Engineer: What surface of the target does the binder cover?

Analyst: The target is a YdhG-like domain-containing protein from Bacteroidota, and the binder, an antibody Fv, covers parts of two helices and a neighbouring loop. The patch mixes hydrophobic and acidic side chains. All structures and outcomes here are computed predictions, not measurements.

Engineer: The target sequence is: MREMDRYFLEQEEPVRSCMLFLREYILGKDPAITEAWKYRMPFFCFRGKMFCYLWTDRKTSLPYIGVVEGKRVDHPGLLLEKRARMRIFPVDPRKDLVVEDLDILFDKILALYRP

The starting binder is: VH: QVQLVQSGAEVKKPGSSVKVSCKASGGISSNSIFGWVRQAPGQGLEWVGSVDSNKGTANYARKFQGRVTITADKSSNIAYMELTSLRFEDTAVYYCARLNRIVRFWSDFRYYFILAVWGQGTTVTVSS VL: QSALTQPPSASGSPGQSVTISCTGTYNDIGYGNYVSWYQQHAGKVPKLMIFERSNHPSGVPDRFSGSKSGNTASLTVSGLQAEDEADYYCSSYNRDDGSVVFGGGTKLTVL

Predicted complex (target, then binder):
């Protein structure tokens, strides 16, 4: 079993379902998106450039999307939290998720990597 | 901000067909789902069906099965509803709507849809 | 598979509260299906007001609230204002067969 797959499968519900949904959602945004296991975390790359990752906040136990160029993205859901460049977007799996909120975020993120 | 702009009013004879278009603009995502709702004069809202523009799959209300075709062109962000074998009772305002997807993780993993954005409506009149 | 049942009319005086009911079957509402409410002023397009109990889109006043119990969903309009005079429709979405159903609508009159 790949180390990345083990990471997702070892999460407890409802975090596991949320993380698996986010993985499929991100991969589905563009055919040029690939996934990579970097720094022992699942990263996503657009044409080889890392643009986001998925992780769990140790204090809150919430999943979040880490945005590599987060400082360059203006979105009210992005949090700094002791990061110089990156931002995070927390996703609470105990609440309903409106997918269109993610669509707005990822349209802005991917615009940084598209000519 | 998503906006939906529909094609203009149509006057049709019984037995003919009509095709209504719905163009989405602003904030467009590759995962857009379009729904169609109609309203006969003085009547309530009635579901016609939907299409997933990404998958190209459509779902039709049982009443319209066999007479309606709902399609979408992902590259242009235009959805279409074609209704055939028109009858007098098909006279209505036809609305398109964008369905927002809601995901729930905390009980069972489920998807839900709401009709968040509505087009201006297209009046279809069936008259001899 | 059956239409949702709403009262054909409701009324209240300015400042009062009015509740509009929406009753379906177990498969319509009681199965845990997501319920939403739409407002339609005369001659206008419908507008989403409430989804899943009391969630609001941006721009919908807090005086609009929703609840669900058993096979019945309810829309409550508190602090009734003249502009609330409209038709109100409930709707549910069944994920298993992809069907959407609407209630017959309730004409709300502000006295």

Numbering is sequential along each chain, and binder residues are marked heavy or light. The first design combines heavy R101K and V103I in CDR-H3. Heavy Arg101 hydrogen-bonds to target Val99 and Glu100, while heavy Val103 rests on target Phe21 and pairs backbones with Leu97. How does the interaction change?

Analyst: It is predicted to be essentially unaltered. Heavy Lys101 loses the bond to target Glu100 and heavy Ile103 adds contact with target Val99. Both backbone pairings survive, which probably explains the tolerance.

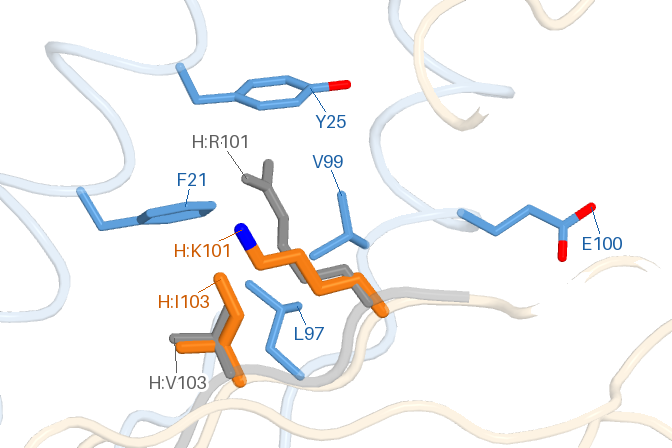
Heavy R101K and V103I near target Phe21 and Val99, with old side chains gray, new ones orange and target residues blue. In every panel, a dashed line is a polar contact in that particular model; the text goes by what most predictions agree on, which may be fewer bonds.

Engineer: Heavy Phe105 nestles among target Ser17, Cys18, Phe21, Pro93 and Leu97. Does the binder do better with F105L?

Analyst: No, predicted binding is far worse. Leucine no longer reaches target Ser17 or Pro93. It is still hydrophobic, but apparently too small to fill this pocket.

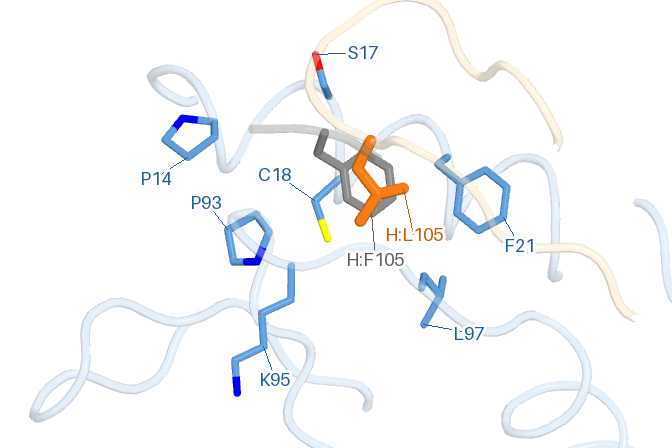
Heavy F105L among target Ser17, Cys18, Phe21, Pro93 and Leu97.

Engineer: Heavy R101Q removes the charge from the arginine bonded to target Val99 and Glu100. Which way does binding move?

Analyst: The model shows no real movement. Glutamine loses the Glu100 bond but keeps the packing and backbone pairing with target Val99, so the positive charge seems dispensable.

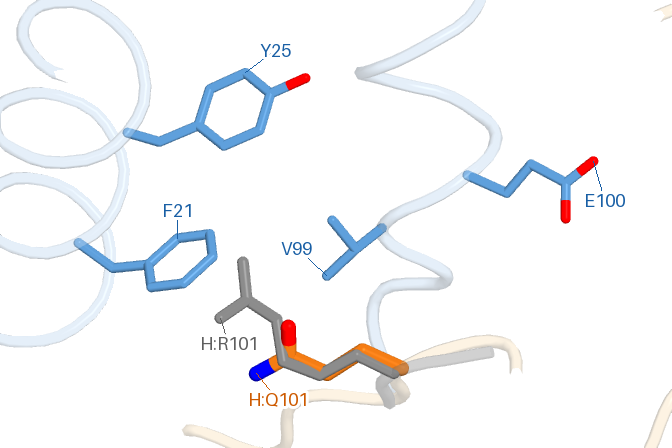
Heavy R101Q beside target Val99 and Glu100.

Engineer: Take heavy I102V with V103G. The isoleucine lies against target Asp96 and Val98, and the valine against target Phe21. Is this better or worse than the parent?

Analyst: Far worse, by prediction. Heavy Val102 keeps both neighbours, but heavy Gly103 loses target Phe21 and the pose shifts. Glycine probably leaves a gap and loosens the loop, though neither mutation is tested alone.

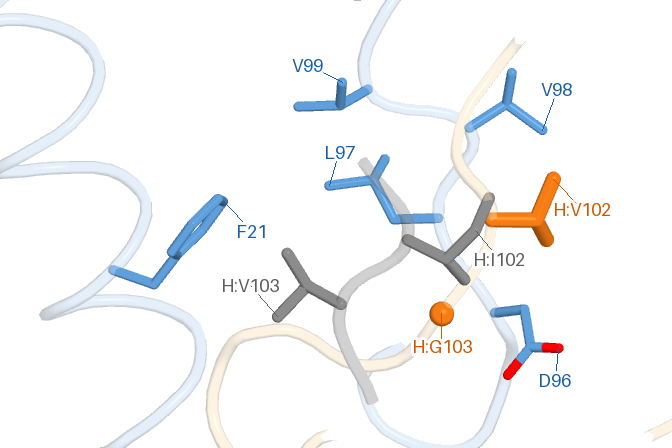
Heavy I102V and V103G near target Phe21, Asp96 and Val98.

Engineer: Next come heavy N100Y and W106I. The asparagine touches target Glu100; the tryptophan lies on target Arg94 and Lys95 and hydrogen-bonds to Asp96. What happens to the interaction?

Analyst: It is predicted to strengthen, and this design becomes the parent. Heavy Tyr100 stays against target Glu100, which gains a hydrogen bond from heavy Ser29. Heavy Ile106 gives up target Lys95 and Asp96, keeps Arg94 and picks up Pro14. A broader ring at heavy 100 or a snug hydrophobic fit at heavy 106 could be responsible; the credit cannot be divided.

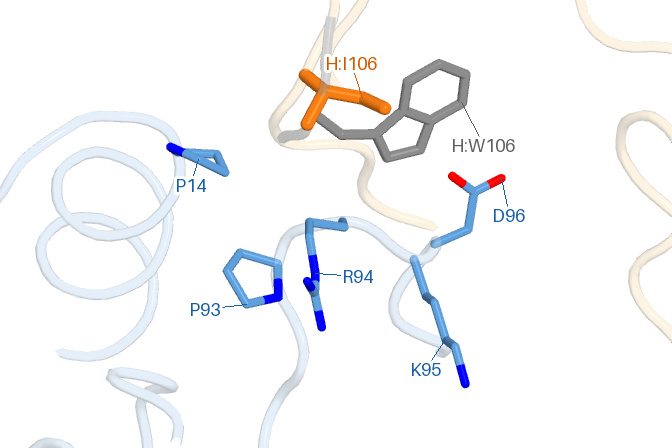
Heavy W106I near target Pro14, Arg94, Lys95 and Asp96.

Engineer: Heavy Val103 sits on target Phe21, and heavy Arg110 has no lasting target contact. Do V103L and R110S improve binding?

Analyst: No, it is modelled as about the same. Heavy Leu103 adds packing against target Leu97 and Val99, while heavy Ser110 stays out of contact. Valine may already supply enough hydrophobic bulk.

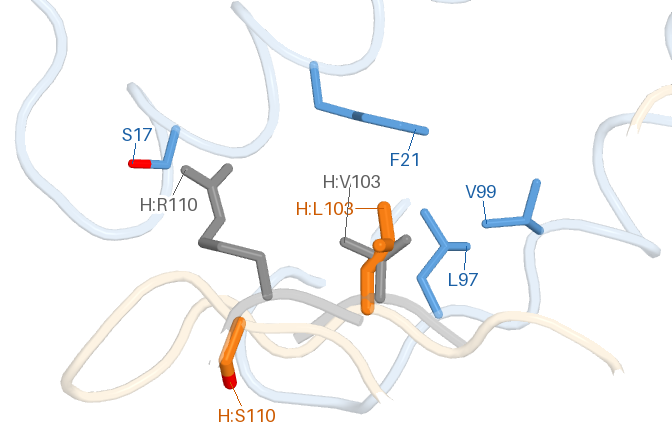
Heavy V103L and R110S, with target Phe21, Leu97 and Val99.

Engineer: In the parent, heavy Tyr112 hydrogen-bonds to target Asp96. In which direction does Y112R take binding?

Analyst: Sharply downward in the prediction, although the arginine forms a salt bridge with that aspartate. The contacts do not explain this. Perhaps the ring supports the loop's shape, or another positive charge is unwelcome where heavy Arg104 already pairs with target Asp96.

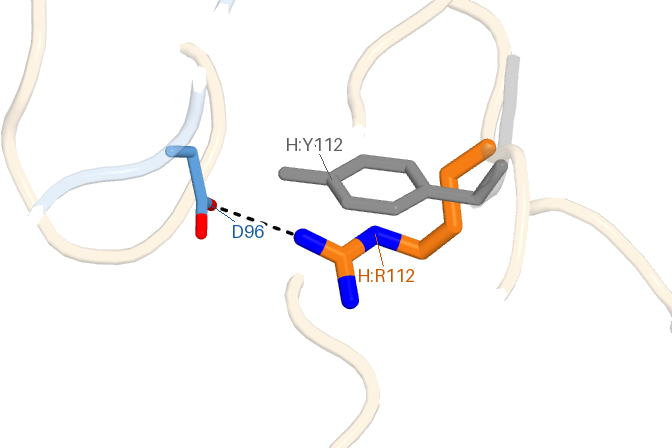
Heavy Y112R beside target Asp96.

Engineer: In CDR-H1, heavy Ile28 only grazes target Asp107. Does I28S leave binding better or worse than the parent's?

Analyst: Better, as computed, so this is the new parent. Heavy Ser28 hydrogen-bonds to target Glu100 through both backbone and side chain, and fits against Asp103 and Ile104. Heavy Ser29 trades target Glu100 for bonds to Asp107. A small polar residue probably lets the loop settle onto this acidic helix.

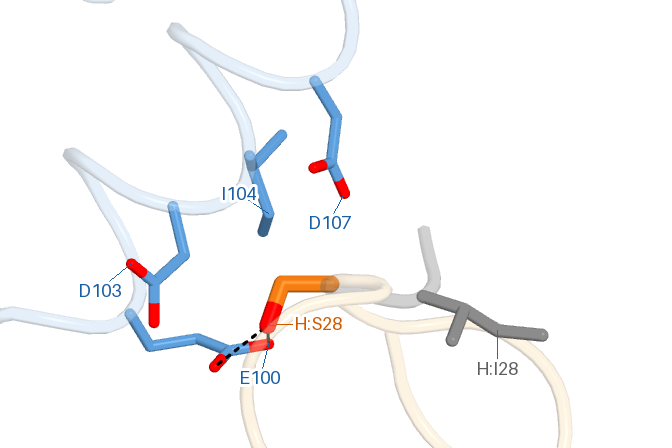
Heavy I28S near target Glu100, Asp103, Ile104 and Asp107.

Engineer: Heavy Gly27 brushes target Glu100, and heavy Phe109 leans on target Phe21. How do G27K and F109S alter the interaction?

Analyst: They are expected to weaken it. Heavy Lys27 finds no stable partner, and heavy Ser28 loses its bonds to target Glu100. Heavy Ser109 leaves target Phe21 and merely skims Ser17. Either the disturbed CDR-H1 or the lost aromatic packing could account for it.

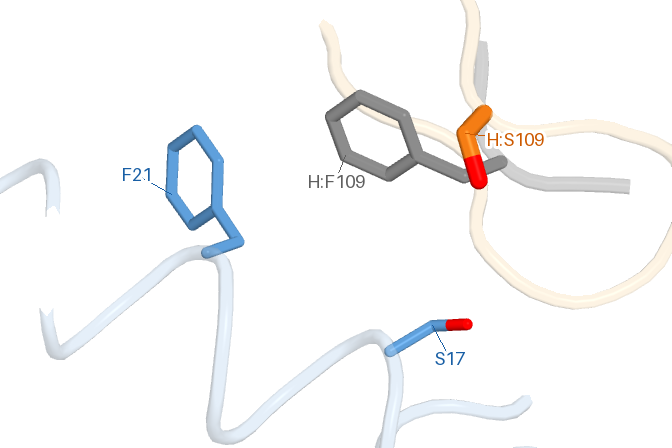
Heavy F109S near target Ser17 and Phe21.

Engineer: Now heavy V103I, at the valine on target Phe21, comes with light I29L, at a residue with no consistent target contact. Does this design bind better?

Analyst: No, predicted binding is about level. Heavy Ile103 again adds target Val99, and light Leu29 remains off the interface. The extra packing seems to bring little.

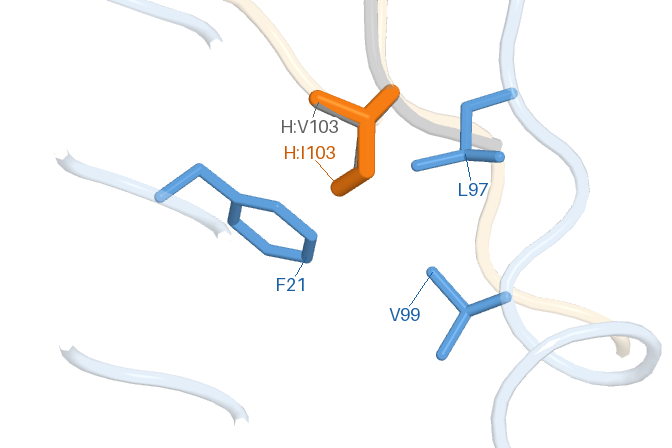
Heavy V103I near target Phe21, Leu97 and Val99.

Engineer: Heavy F105Y adds a hydroxyl to the ring in the pocket by target Phe21, and heavy Y112F removes one from the residue bonded to target Asp96. Which way does binding go?

Analyst: Downward, in the model. Heavy Tyr105 loses target Leu97, heavy Phe112 loses target Asp96, and heavy Ile106 comes off target Pro14 and Arg94. Light Tyr34 bonds to the aspartate instead. A hydroxyl may suit the pocket poorly, but the lost heavy 112 bond could also matter.

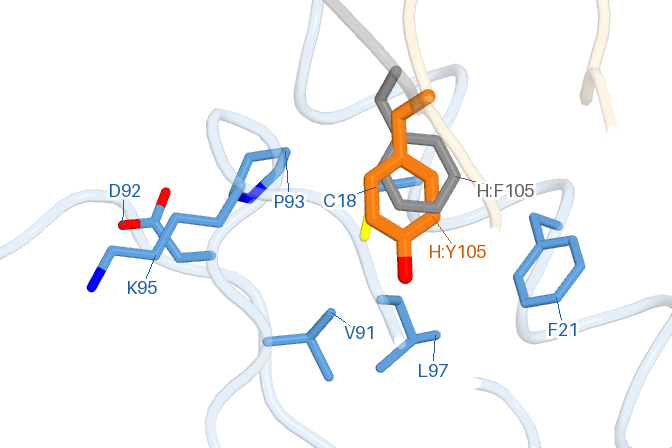
Heavy F105Y among target Cys18, Phe21, Pro93 and Leu97.

Engineer: Suppose F105Y at that pocket phenylalanine is paired with heavy I102L, where the isoleucine contacts target Asp96 and Val98. Better or worse than the parent?

Analyst: Far worse, by prediction. The model cannot place the binder with confidence, so there are no contacts to interpret or to apportion the loss.

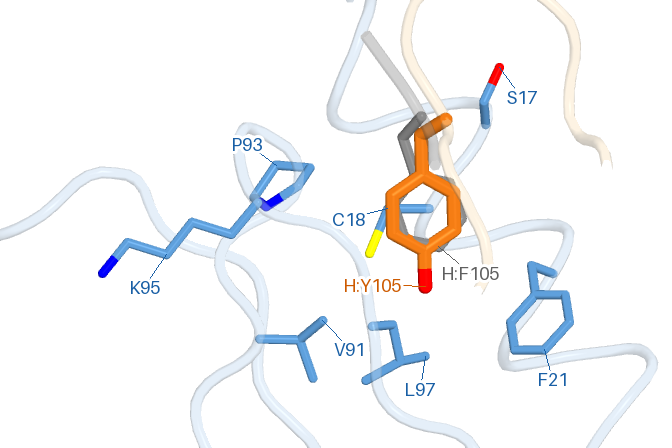
Heavy F105Y with target Cys18, Phe21, Pro93 and Leu97.

Engineer: Heavy Ser29 hydrogen-bonds to target Asp107, while heavy Ser30 bonds to target Lys29 and touches Asp103. What do S29R and S30K do to the interaction?

Analyst: The computed interaction is diminished. Heavy Arg29 hardly reaches target Asp107, heavy Lys30 lands near the positive target Arg114, and heavy Ser28 loses a bond to target Glu100. The acidic helix has basic neighbours, and long positive side chains probably both meet repulsion and spoil the close fit.

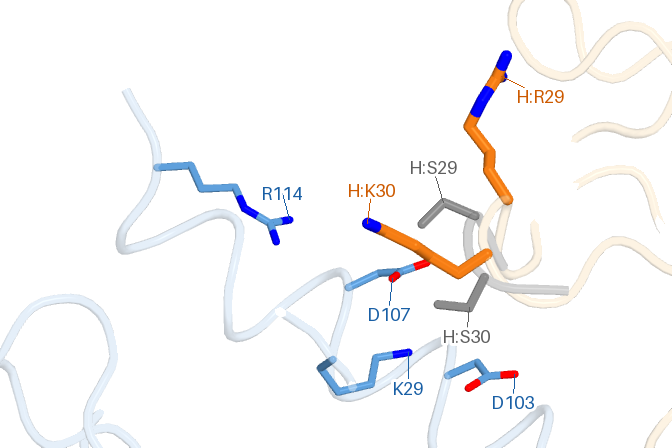
Heavy S29R and S30K near target Lys29, Asp103, Asp107 and Arg114.

Engineer: Heavy Ser107 makes no persistent contact with the target. Is binding better with S107G?

Analyst: No, it is predicted to stay much the same. Glycine makes no contact either, and the loop seems to tolerate the added flexibility here.

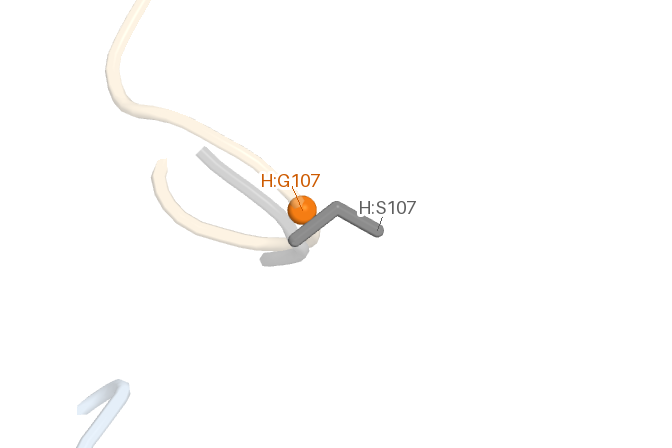
Heavy S107G, with no target residue near enough to be drawn.

Engineer: Heavy Tyr100 lies against target Glu100, and heavy Phe105 occupies the pocket by target Phe21. What direction does binding take with Y100W and F105Y?

Analyst: The prediction points downward. Heavy Trp100 adds target Val98, but heavy Tyr105 has no stable contact, and heavy Ile106 and Tyr112 lose interactions too. Every design with tyrosine at heavy 105 falls behind, which suggests the pocket disfavors the hydroxyl, though that mutation never appears alone.

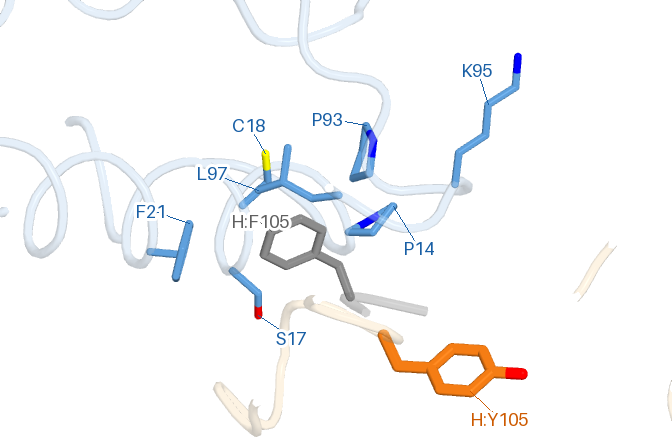
Heavy F105Y with target Ser17, Cys18, Phe21, Pro93 and Leu97.

Engineer: Consider heavy S28Q and F105E, replacing the serine on target Glu100, Asp103 and Ile104 and the pocket phenylalanine. Is that better or worse than the parent?

Analyst: Far worse, as modelled. Heavy Gln28 loses those partners and touches only target Asp107. Heavy Glu105 just skirts target Pro93 and Asp96, while heavy Ile106 moves onto target Cys18 and Phe21. Burying a charge in the pocket is probably too costly, and glutamine may be too long for the serine's place.

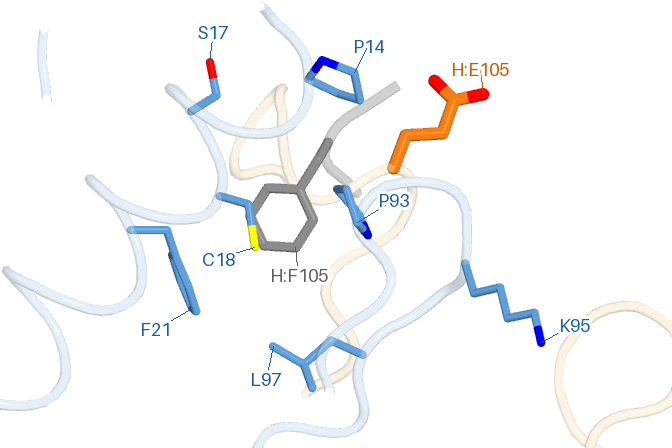
Heavy F105E near target Cys18, Phe21, Pro93 and Leu97.

Engineer: Which design is best overall?

Analyst: The one carrying heavy I28S, N100Y and W106I. It is predicted to bind better than the starting design, with a confidently modelled interface. Its sequence is: VH: QVQLVQSGAEVKKPGSSVKVSCKASGGSSSNSIFGWVRQAPGQGLEWVGSVDSNKGTANYARKFQGRVTITADKSSNIAYMELTSLRFEDTAVYYCARLYRIVRFISDFRYYFILAVWGQGTTVTVSS VL: QSALTQPPSASGSPGQSVTISCTGTYNDIGYGNYVSWYQQHAGKVPKLMIFERSNHPSGVPDRFSGSKSGNTASLTVSGLQAEDEADYYCSSYNRDDGSVVFGGGTKLTVL

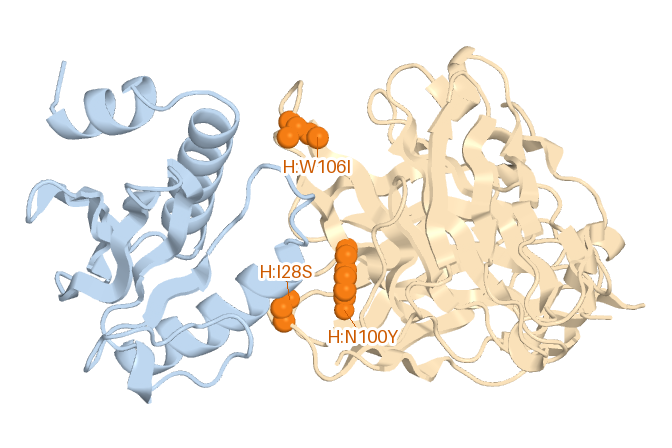
The whole final complex, with the target pale blue, the binder pale orange and the side chains that differ from the start as orange spheres.

Engineer: So what does this target want from a binder?

Analyst: The predictions favor phenylalanine at heavy 105, filling the pocket lined by target Cys18, Phe21, Pro93 and Leu97. Heavy 101 and 103 pair backbones with target Val99 and Leu97; the first accepts arginine, lysine or glutamine, the second valine, isoleucine or leucine. The best design also keeps heavy Ile102 on target Val98 and heavy Phe109 on target Phe21, with heavy Arg104 and Tyr112 engaging target Asp96. Heavy Tyr100 and Ile106 are favored as a pair.

Along the helix bearing target Glu100, Asp103 and Asp107, the predictions favor small hydrogen-bonding side chains, the serines at heavy 28 to 30. They argue against leucine at heavy 105 and arginine at heavy 112. On the evidence of paired mutations, they also disfavor polar or charged groups in the pocket, glycine at heavy 103, and long basic side chains in CDR-H1.